Client: The target is the nucleoid-associated protein YbaB from Mycobacterium: MRPEVEQLLQQWNSVLSLLDEQVERMRTEAFAVSDQTGTVEITVNGQLRLVDLRIDPGILGLGAQEVSERINEALSEAMVFANENVDAEVSELESRVVEALAKLRDSPPAQ

The starting antibody Fv, numbered sequentially along each chain, is: VH: EVTLKESGPALVKPTQTLTLTCTFSGFSLEYDEIAVGWIRQPPGKALEWLANIWADDDKYYNPSLKNRLTISKDTSKNQVVLTMTNMDPVDTATYYCARVGFRTINVWGQGTMVTVSS VL: DIQMTQSPSSLSASVGDRVTITCLASEDIDGKLAWYQQKPGKAPKLLIYAAYVLMSGVPSRFSGSGSGTDYTLTISSLQPEDFATYYCQQYYTDVYTFGGGTKVEIK

Here is the predicted structure of the unmutated complex.
């Protein structure tokens, strides 16, 4: 393989690695929010999937409507919190990709 | 919303008994996964856990201090009390009460400084 | 009880640096590990529990990882407000223990 092609492929693989890292991060990270009473906690990942729900057994006697309201409160806030963090992560990723692509365009061809 | 506040003497003489009261609001100490605990921090040093009391009155103490510590609660007053006997200058620290929820210490009081000196 | 060994005890870093703090438990704690941030004159604040779960209000530049006995807190790009002391704490047993703390200072 010609040296200039090998260098370009290595630089491109660097960009692809950044994208792969972000996908894995969103799958494995977690964000937790409680309802106002602290008796229900929702955990979501960076793909906005529910990964854990914690309920204090003592509130189960309050009835399904009350339990549902606390779950929905925590879920709504967890989605907001996770989205804010994912937006920041994506903005950082865009900057890193732009920088990596600039290195590809500015790299002198190998002789 | 959830708050805890420590109260007690700022100055204690060696050998005296320290009594600290935690008054909390915004939650009840009646649910299975909720506790109130005490943590101290000597000036410039690490955090040291002292005790937890759970809603069912289960109590756990730092083993190195358990002979000197007693924790109790009054759920009607939203208070938890820590008693520590035979105070020594090495016990000079900021004392925090805190809420434990689902096993983690998730809300802390502002802390109260207790100085032990002659 | 379970001993928590935290390293380093202090470090100096510049804004923008990647910072890594390590916590070693004397026995397997099954991921039951919390991280706290404490600024001078303030009470500690819970950042992370279950080794990796961020609490509400904590920015995603903070991340936690590890399993068994070895745990790590990472700050991907240090900000001025991150200069603080960080503590790990196990809650695997009913007898809680803290690490010795890591003071993060400006270089």
């Amino acid at each position: 393989m010609r040296p200039e092609v090998e260098q370009l492929l290595q630089q491109w693989n660097s960009v692809l690695s950044l994208l792969d890292e972000q996908v894995e991060r969103m799958r494995t990270e977690a964000f937790a929010v409680s309802d106002q009473t602290g008796t229900v906690e929702i955990t979501v990942n960076g793909q906005l999937r529910l990964v854990d729900l914690r309920i204090d057994p003592g509130i189960l006697g309050l009835g399904a409507q009350e339990v549902s309201e606390r779950i929905n409160e925590a879920l709504s806030e967890a989605m907001v919190f996770a989205n804010e963090n994912v937006d920041a992560e994506v903005s950082e990723l865009e900057s890193r990709v732009v920088e990596a692509l600039a290195k590809l365009r500015d790299s002198p061809p190998a002789q | 919303e959830v708050t805890l506040k420590e109260s007690g003497p700022a100055l204690v003489k060696p050998t005296q008994t320290l009594t600290l009261t935690c008054t909390f609001s915004g939650f009840s100490l009646e649910y299975d996964e909720i506790a109130v605990g005490w943590i101290r921090q000597p000036p410039g040093k690490a955090l040291e856990w002292l005790a937890n009391i759970w809603a069912d009155d289960d109590k756990y103490y730092n083993p190195s201090l358990k002979n000197r510590l007693t924790i109790s609660k009054d759920t009607s007053k939203n208070q938890v009390v820590l008693t520590m006997t035979n105070m020594d200058p090495v016990d000079t620290a900021t004392y925090y009460c805190a809420r434990v929820g689902f096993r983690t210490i998730n809300v802390w009081g502002q802390g109260t400084m207790v100085t032990v000196s002659s | 009880d379970i001993q928590m060994t935290q390293s380093p005890s202090s470090l100096s870093a510049s804004v923008g640096d990647r910072v890594t703090i390590t916590c070693l438990a004397s026995e397997d704690i099954d991921g039951k590990l919390a991280w706290y941030q404490q600024k001078p004159g303030k009470a500690p604040k819970l950042l992370i529990y279950a080794a990796y779960v961020l609490m509400s209000g904590v920015p995603s530049r903070f991340s936690g990882s590890g399993s068994g006995t070895d745990y790590t807190l990472t700050i991907s790009s240090l900000q001025p407000e991150d200069f603080a002391t960080y503590y790990c704490q196990q809650y695997y047993t009913d007898v809680y223990t803290f690490g010795g703390g890591t003071k993060v200072e400006i270089k």

Consultant: All structures and outcomes here are predictions, with no experiment behind them.

Client: What comes of F to Y at heavy-chain position 102, with V to M at light-chain position 53?

Consultant: The design comes out far behind the start in the prediction. Heavy-chain F102 originally rests against target T39, R54 and I55, and light-chain V53 against target A30 and A32. The variant cannot be placed reliably, so its contacts offer no explanation.

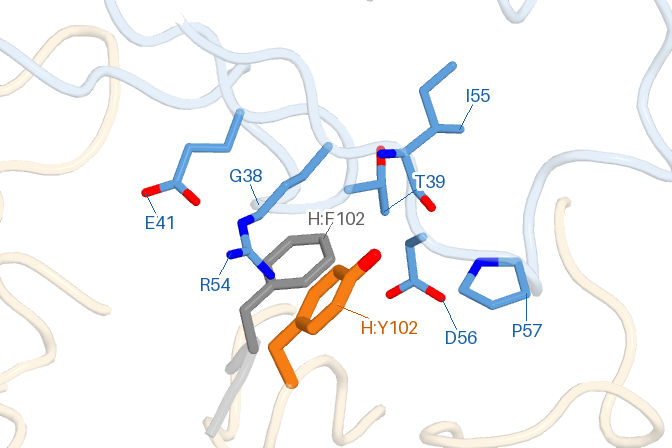
F to Y at heavy-chain position 102, old side chain gray and new orange, with target residues including T39, R54 and I55 in blue. Each close-up shows one of several predicted models, with close polar atoms joined by dashes; the description keeps to bonds found in a majority of the models.

Client: And Y to L at heavy-chain position 31, with Y to F at light-chain position 52?

Consultant: That comes out behind. Heavy-chain L31 keeps the tyrosine's contacts with target T39, G58 and I59 but loses D56. Light-chain F52 still meets target A30, while light-chain Y49 loses its hydrogen bond to target R54. Either substitution could be responsible.

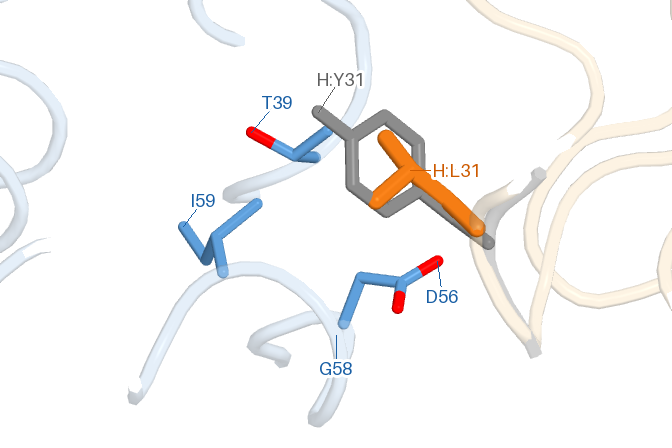
Y to L at heavy-chain position 31, beside target T39, D56, G58 and I59.

Client: Suppose Y to L at heavy-chain position 31 accompanies L to W at light-chain position 54?

Consultant: The pair lands far behind, without a dependable binding arrangement. Light-chain L54 originally pairs its backbone with target A30 and A32 and leans on F31 and F81. A bulky indole may fit poorly there.

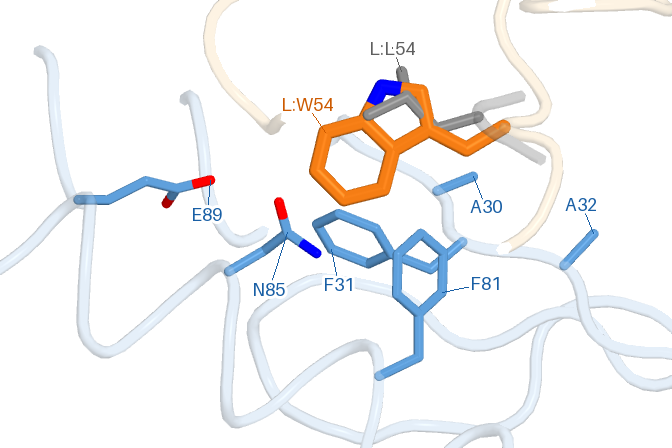
L to W at light-chain position 54, overlaid on the earlier pose near target F31 and F81.

Client: How about V to W at light-chain position 53 alone?

Consultant: Far behind, and the antibody's placement is uncertain. Valine lies against target A30 and A32, next to the backbone pairing, where tryptophan is plausibly too large.

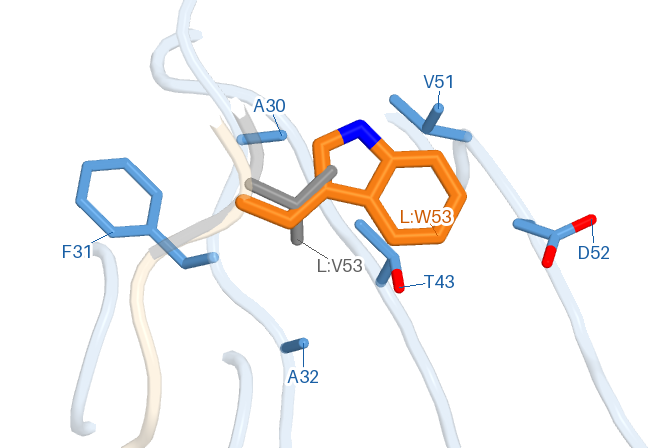
V to W at light-chain position 53, near target A30, A32 and T43.

Client: What of I to N at heavy-chain position 34, with S to Y at light-chain position 56?

Consultant: This also falls far behind, with no trustworthy pose. Heavy-chain I34 only grazes target G38 and D56, while light-chain S56 pairs its backbone with target A32. Added polarity might unsettle the heavy-chain loop, or the ring might obstruct that pairing.

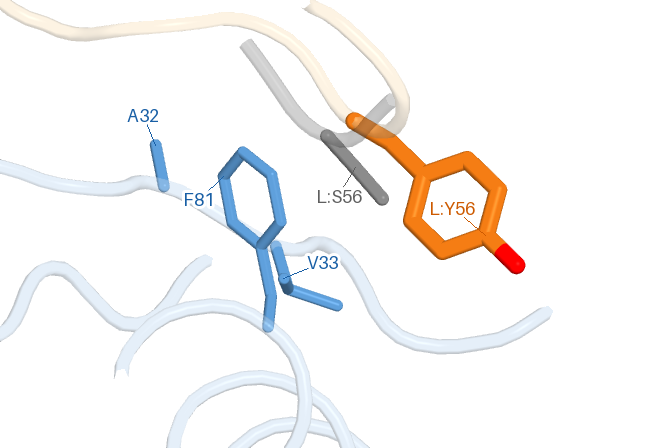
S to Y at light-chain position 56, overlaid on the earlier pose near target A32, V33 and F81.

Client: And Y to R at light-chain position 49?

Consultant: It comes out ahead in the prediction and becomes the incumbent. This framework tyrosine contacts target A32 and hydrogen-bonds to E41 and R54. Arginine instead forms salt bridges with target E41 and D52 and a hydrogen bond to T43. Matching those acidic residues probably outweighs the nearby positive charge of target R54. Heavy-chain F102 also gains contact with target E41, and light-chain M55 with target A32.

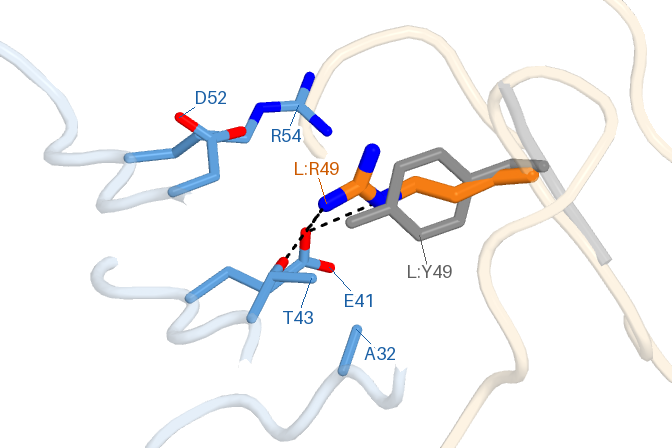
Y to R at light-chain position 49, among target E41, T43, D52 and R54.

Client: What about Y to A at heavy-chain position 31, with E to M at heavy-chain position 33?

Consultant: The design moves ahead, and both substitutions carry forward. Alanine gives up target T39, G58 and I59, keeping D56, while heavy-chain D32 gains a hydrogen bond to the target G58 backbone. Methionine preserves glutamate's packing and backbone hydrogen bond with target D56. Removing a negative charge beside that aspartate may help, as may a smaller neighbour, but their effects cannot be separated.

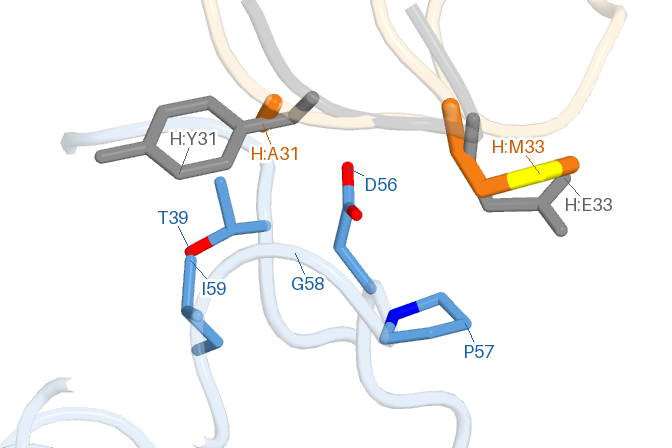
Y to A at heavy-chain position 31 and E to M at position 33, near target D56 and G58.

Client: How does N to R at heavy-chain position 106 fare?

Consultant: It ends up behind the incumbent. Asparagine has no lasting target contact, and arginine adds a salt bridge to target E41. However, heavy-chain D32 loses its bond to target G58, and heavy-chain F102 and light-chain R49 lose interactions with target R54. The two antibody arginines may compete for the same glutamate.

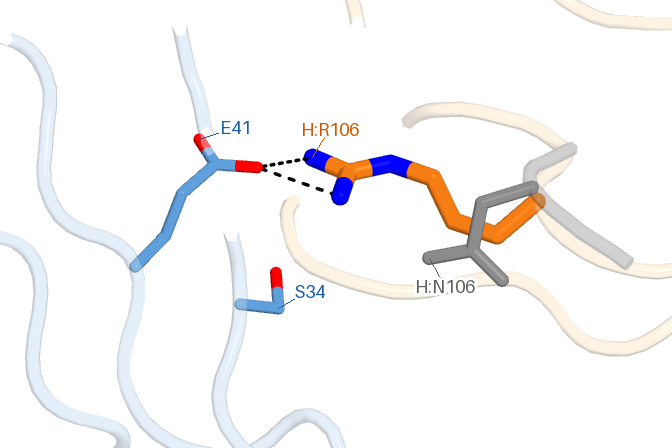
N to R at heavy-chain position 106, near target S34 and E41.

Client: And G to T at heavy-chain position 101, with M to V at light-chain position 55?

Consultant: The prediction puts this ahead, making it the incumbent. Threonine settles against target G38, where glycine makes no steady contact, and valine, like methionine, only brushes the target. Heavy-chain D32 gains packing against target G58, although heavy-chain F102 loses its contact with target E41 and its backbone bond to R54. A closer heavy-chain fit may contribute, but neither substitution is isolated.

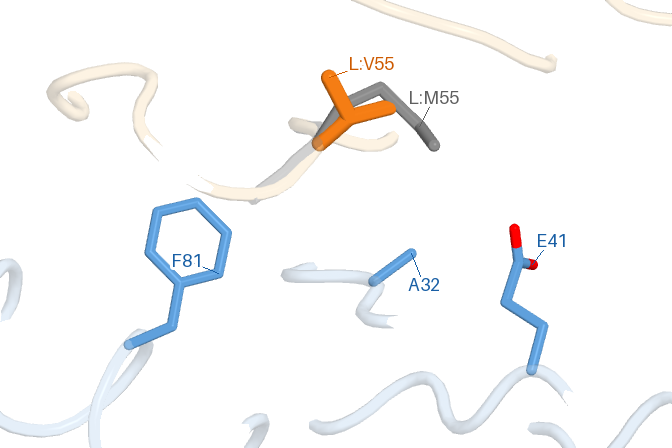
M to V at light-chain position 55, near target A32, E41 and F81.

Client: What about F to S at heavy-chain position 27, with T to L at heavy-chain position 101?

Consultant: That drops far behind. Leucine still touches target G38, while serine loses phenylalanine's faint contact with target T37. Heavy-chain D32 lets go of target G58, and heavy-chain M33 loses its backbone bond to target D56. Perhaps the phenylalanine supports their loop, or leucine displaces it.

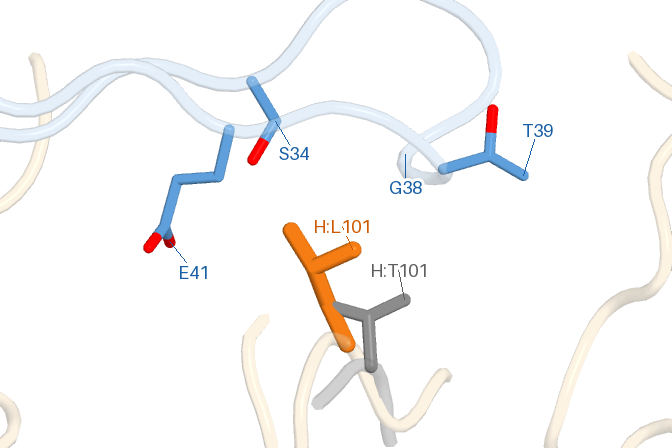
T to L at heavy-chain position 101, near target G38 and T39.

Client: Suppose we take A to Y at heavy-chain position 31 and R to Y at light-chain position 49?

Consultant: Restoring both tyrosines comes out behind. Heavy-chain Y31 regains target T39, G58 and I59, but heavy-chain D32 loses its hold on target G58. Light-chain Y49 hydrogen-bonds to target E41 without the salt bridge or the bond to T43. Broader aromatic contact apparently does not repay those losses.

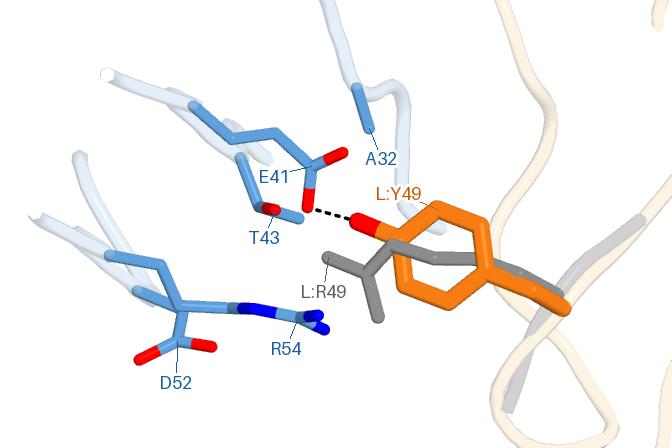
R to Y at light-chain position 49, near target A32, E41 and T43.

Client: And G to H at heavy-chain position 26, with F to E at heavy-chain position 102?

Consultant: Far behind, with no reliable complex. The glycine only skims target Q36, whereas the phenylalanine lies against target T39, R54, I55 and D56. Glutamate would remove the ring and bring negative charge near that aspartate, a plausible cause.

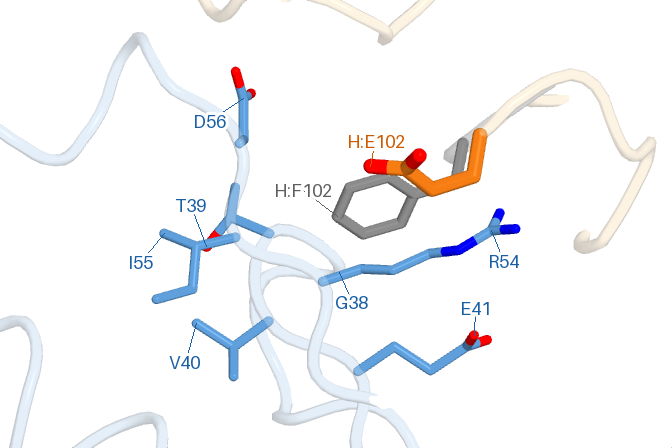
F to E at heavy-chain position 102, near target T39, R54 and D56.

Client: What does L to W at light-chain position 54 do by itself?

Consultant: It leaves the design far behind. Tryptophan keeps the backbone pairing with target A30 and A32 and contact with F31, and adds F81. Elsewhere, light-chain R49, V58 and S60 lose interactions with target R54, N85 and R25, respectively. Accommodating the larger ring may shift the surrounding light chain.

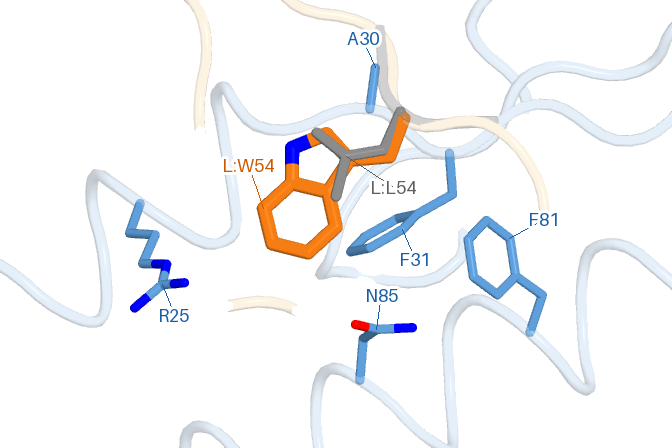
L to W at light-chain position 54, near target F31, F81 and N85.

Client: How about A to H at heavy-chain position 31, with F to Y at heavy-chain position 102?

Consultant: The prediction places it far behind. Both substitutions enlarge residues that touch target D56, but without a credible pose the cause stays open.

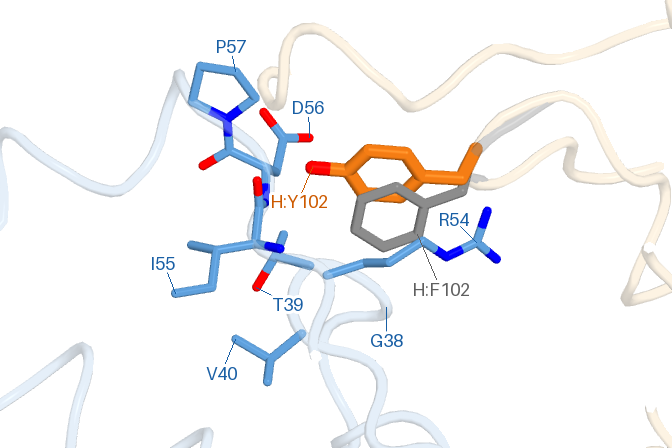
F to Y at heavy-chain position 102, overlaid on the earlier pose near target T39, R54 and D56.

Client: And I to V at heavy-chain position 34, with F to Y at heavy-chain position 102?

Consultant: This too comes out far behind. Valine retains only a glancing contact with target D56. Tyrosine hydrogen-bonds to the backbones of target T39 and D56 but loses I55. Light-chain R49 loses packing against target E41 and R54, as does heavy-chain D32 against target G58. Satisfying the hydroxyl may disturb the wider fit, though valine could contribute.

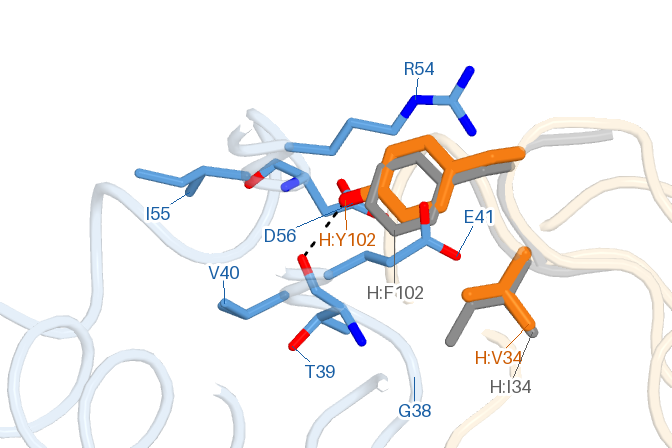
F to Y at heavy-chain position 102 and I to V at position 34, near target T39, I55 and D56.

Client: What of F to Q at heavy-chain position 102, with V to L at light-chain position 53?

Consultant: The design trails far behind and has no convincing placement. Glutamine removes the aromatic surface facing target R54 and I55, and leucine adds bulk beside target A30 and A32. Either could spoil the fit.

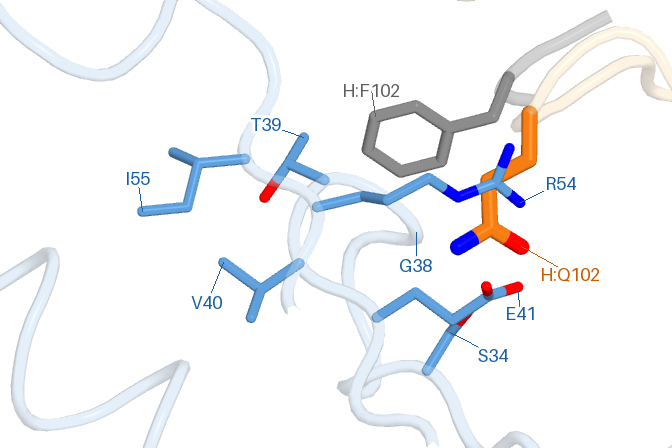
F to Q at heavy-chain position 102, overlaid on the earlier pose near target T39, R54 and I55.

Client: And V to Y at light-chain position 53?

Consultant: It comes out behind. Tyrosine keeps target A30 and A32, reaches T43 and V51, and hydrogen-bonds to D52. Yet light-chain R49 loses its bond to target T43 and packing against R54, and light-chain V58 its backbone bond to target N85. The ring seems to intrude on the arginine's site.

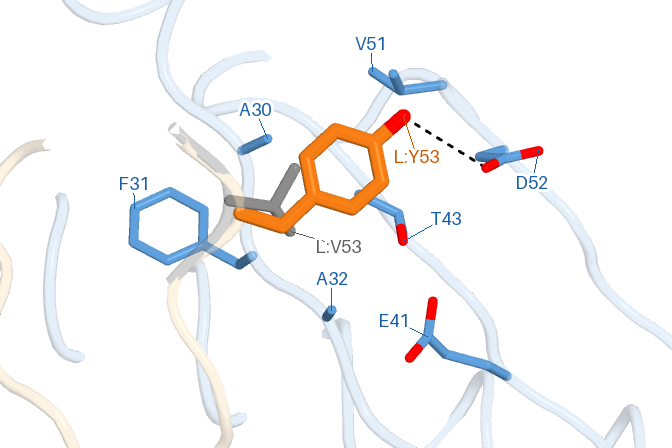
V to Y at light-chain position 53, near target T43, V51 and D52.

Client: Which design is best overall?

Consultant: The incumbent, far ahead of the start in the prediction, carries heavy-chain A31, M33 and T101 with light-chain R49 and V55: VH: EVTLKESGPALVKPTQTLTLTCTFSGFSLEADMIAVGWIRQPPGKALEWLANIWADDDKYYNPSLKNRLTISKDTSKNQVVLTMTNMDPVDTATYYCARVTFRTINVWGQGTMVTVSS VL: DIQMTQSPSSLSASVGDRVTITCLASEDIDGKLAWYQQKPGKAPKLLIRAAYVLVSGVPSRFSGSGSGTDYTLTISSLQPEDFATYYCQQYYTDVYTFGGGTKVEIK

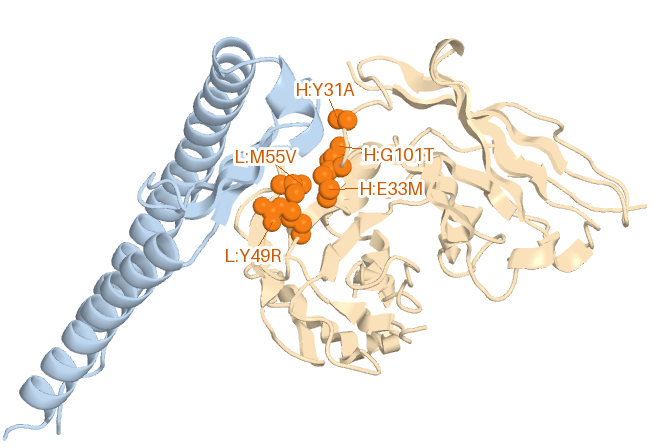
The whole final complex, target pale blue and binder pale orange, with side chains that differ from the start as orange spheres.

Client: What does this target want from a binder?

Consultant: The predictions favor light-chain L54 and S56 pairing their backbones with the target strand at A30 and A32, with compact valine at light-chain position 53. They favor arginine at light-chain position 49, facing target E41 and T43, while small, polar light-chain S60 bonds to target R25, N85 and E89.

On the heavy chain, they favor phenylalanine at 102 against target T39, R54 and I55, and backbone bonds from heavy-chain positions 32 and 33 to target D56. A small residue at heavy-chain position 31, an uncharged one at 33 and threonine at 101 suit that arrangement, though these heavy-chain preferences all rest on paired substitutions.

They disfavor large rings at light-chain positions 53 and 54, arginine at heavy-chain position 106 and, probably, polar replacements for heavy-chain F102. Here, a new contact often comes at the expense of established ones nearby.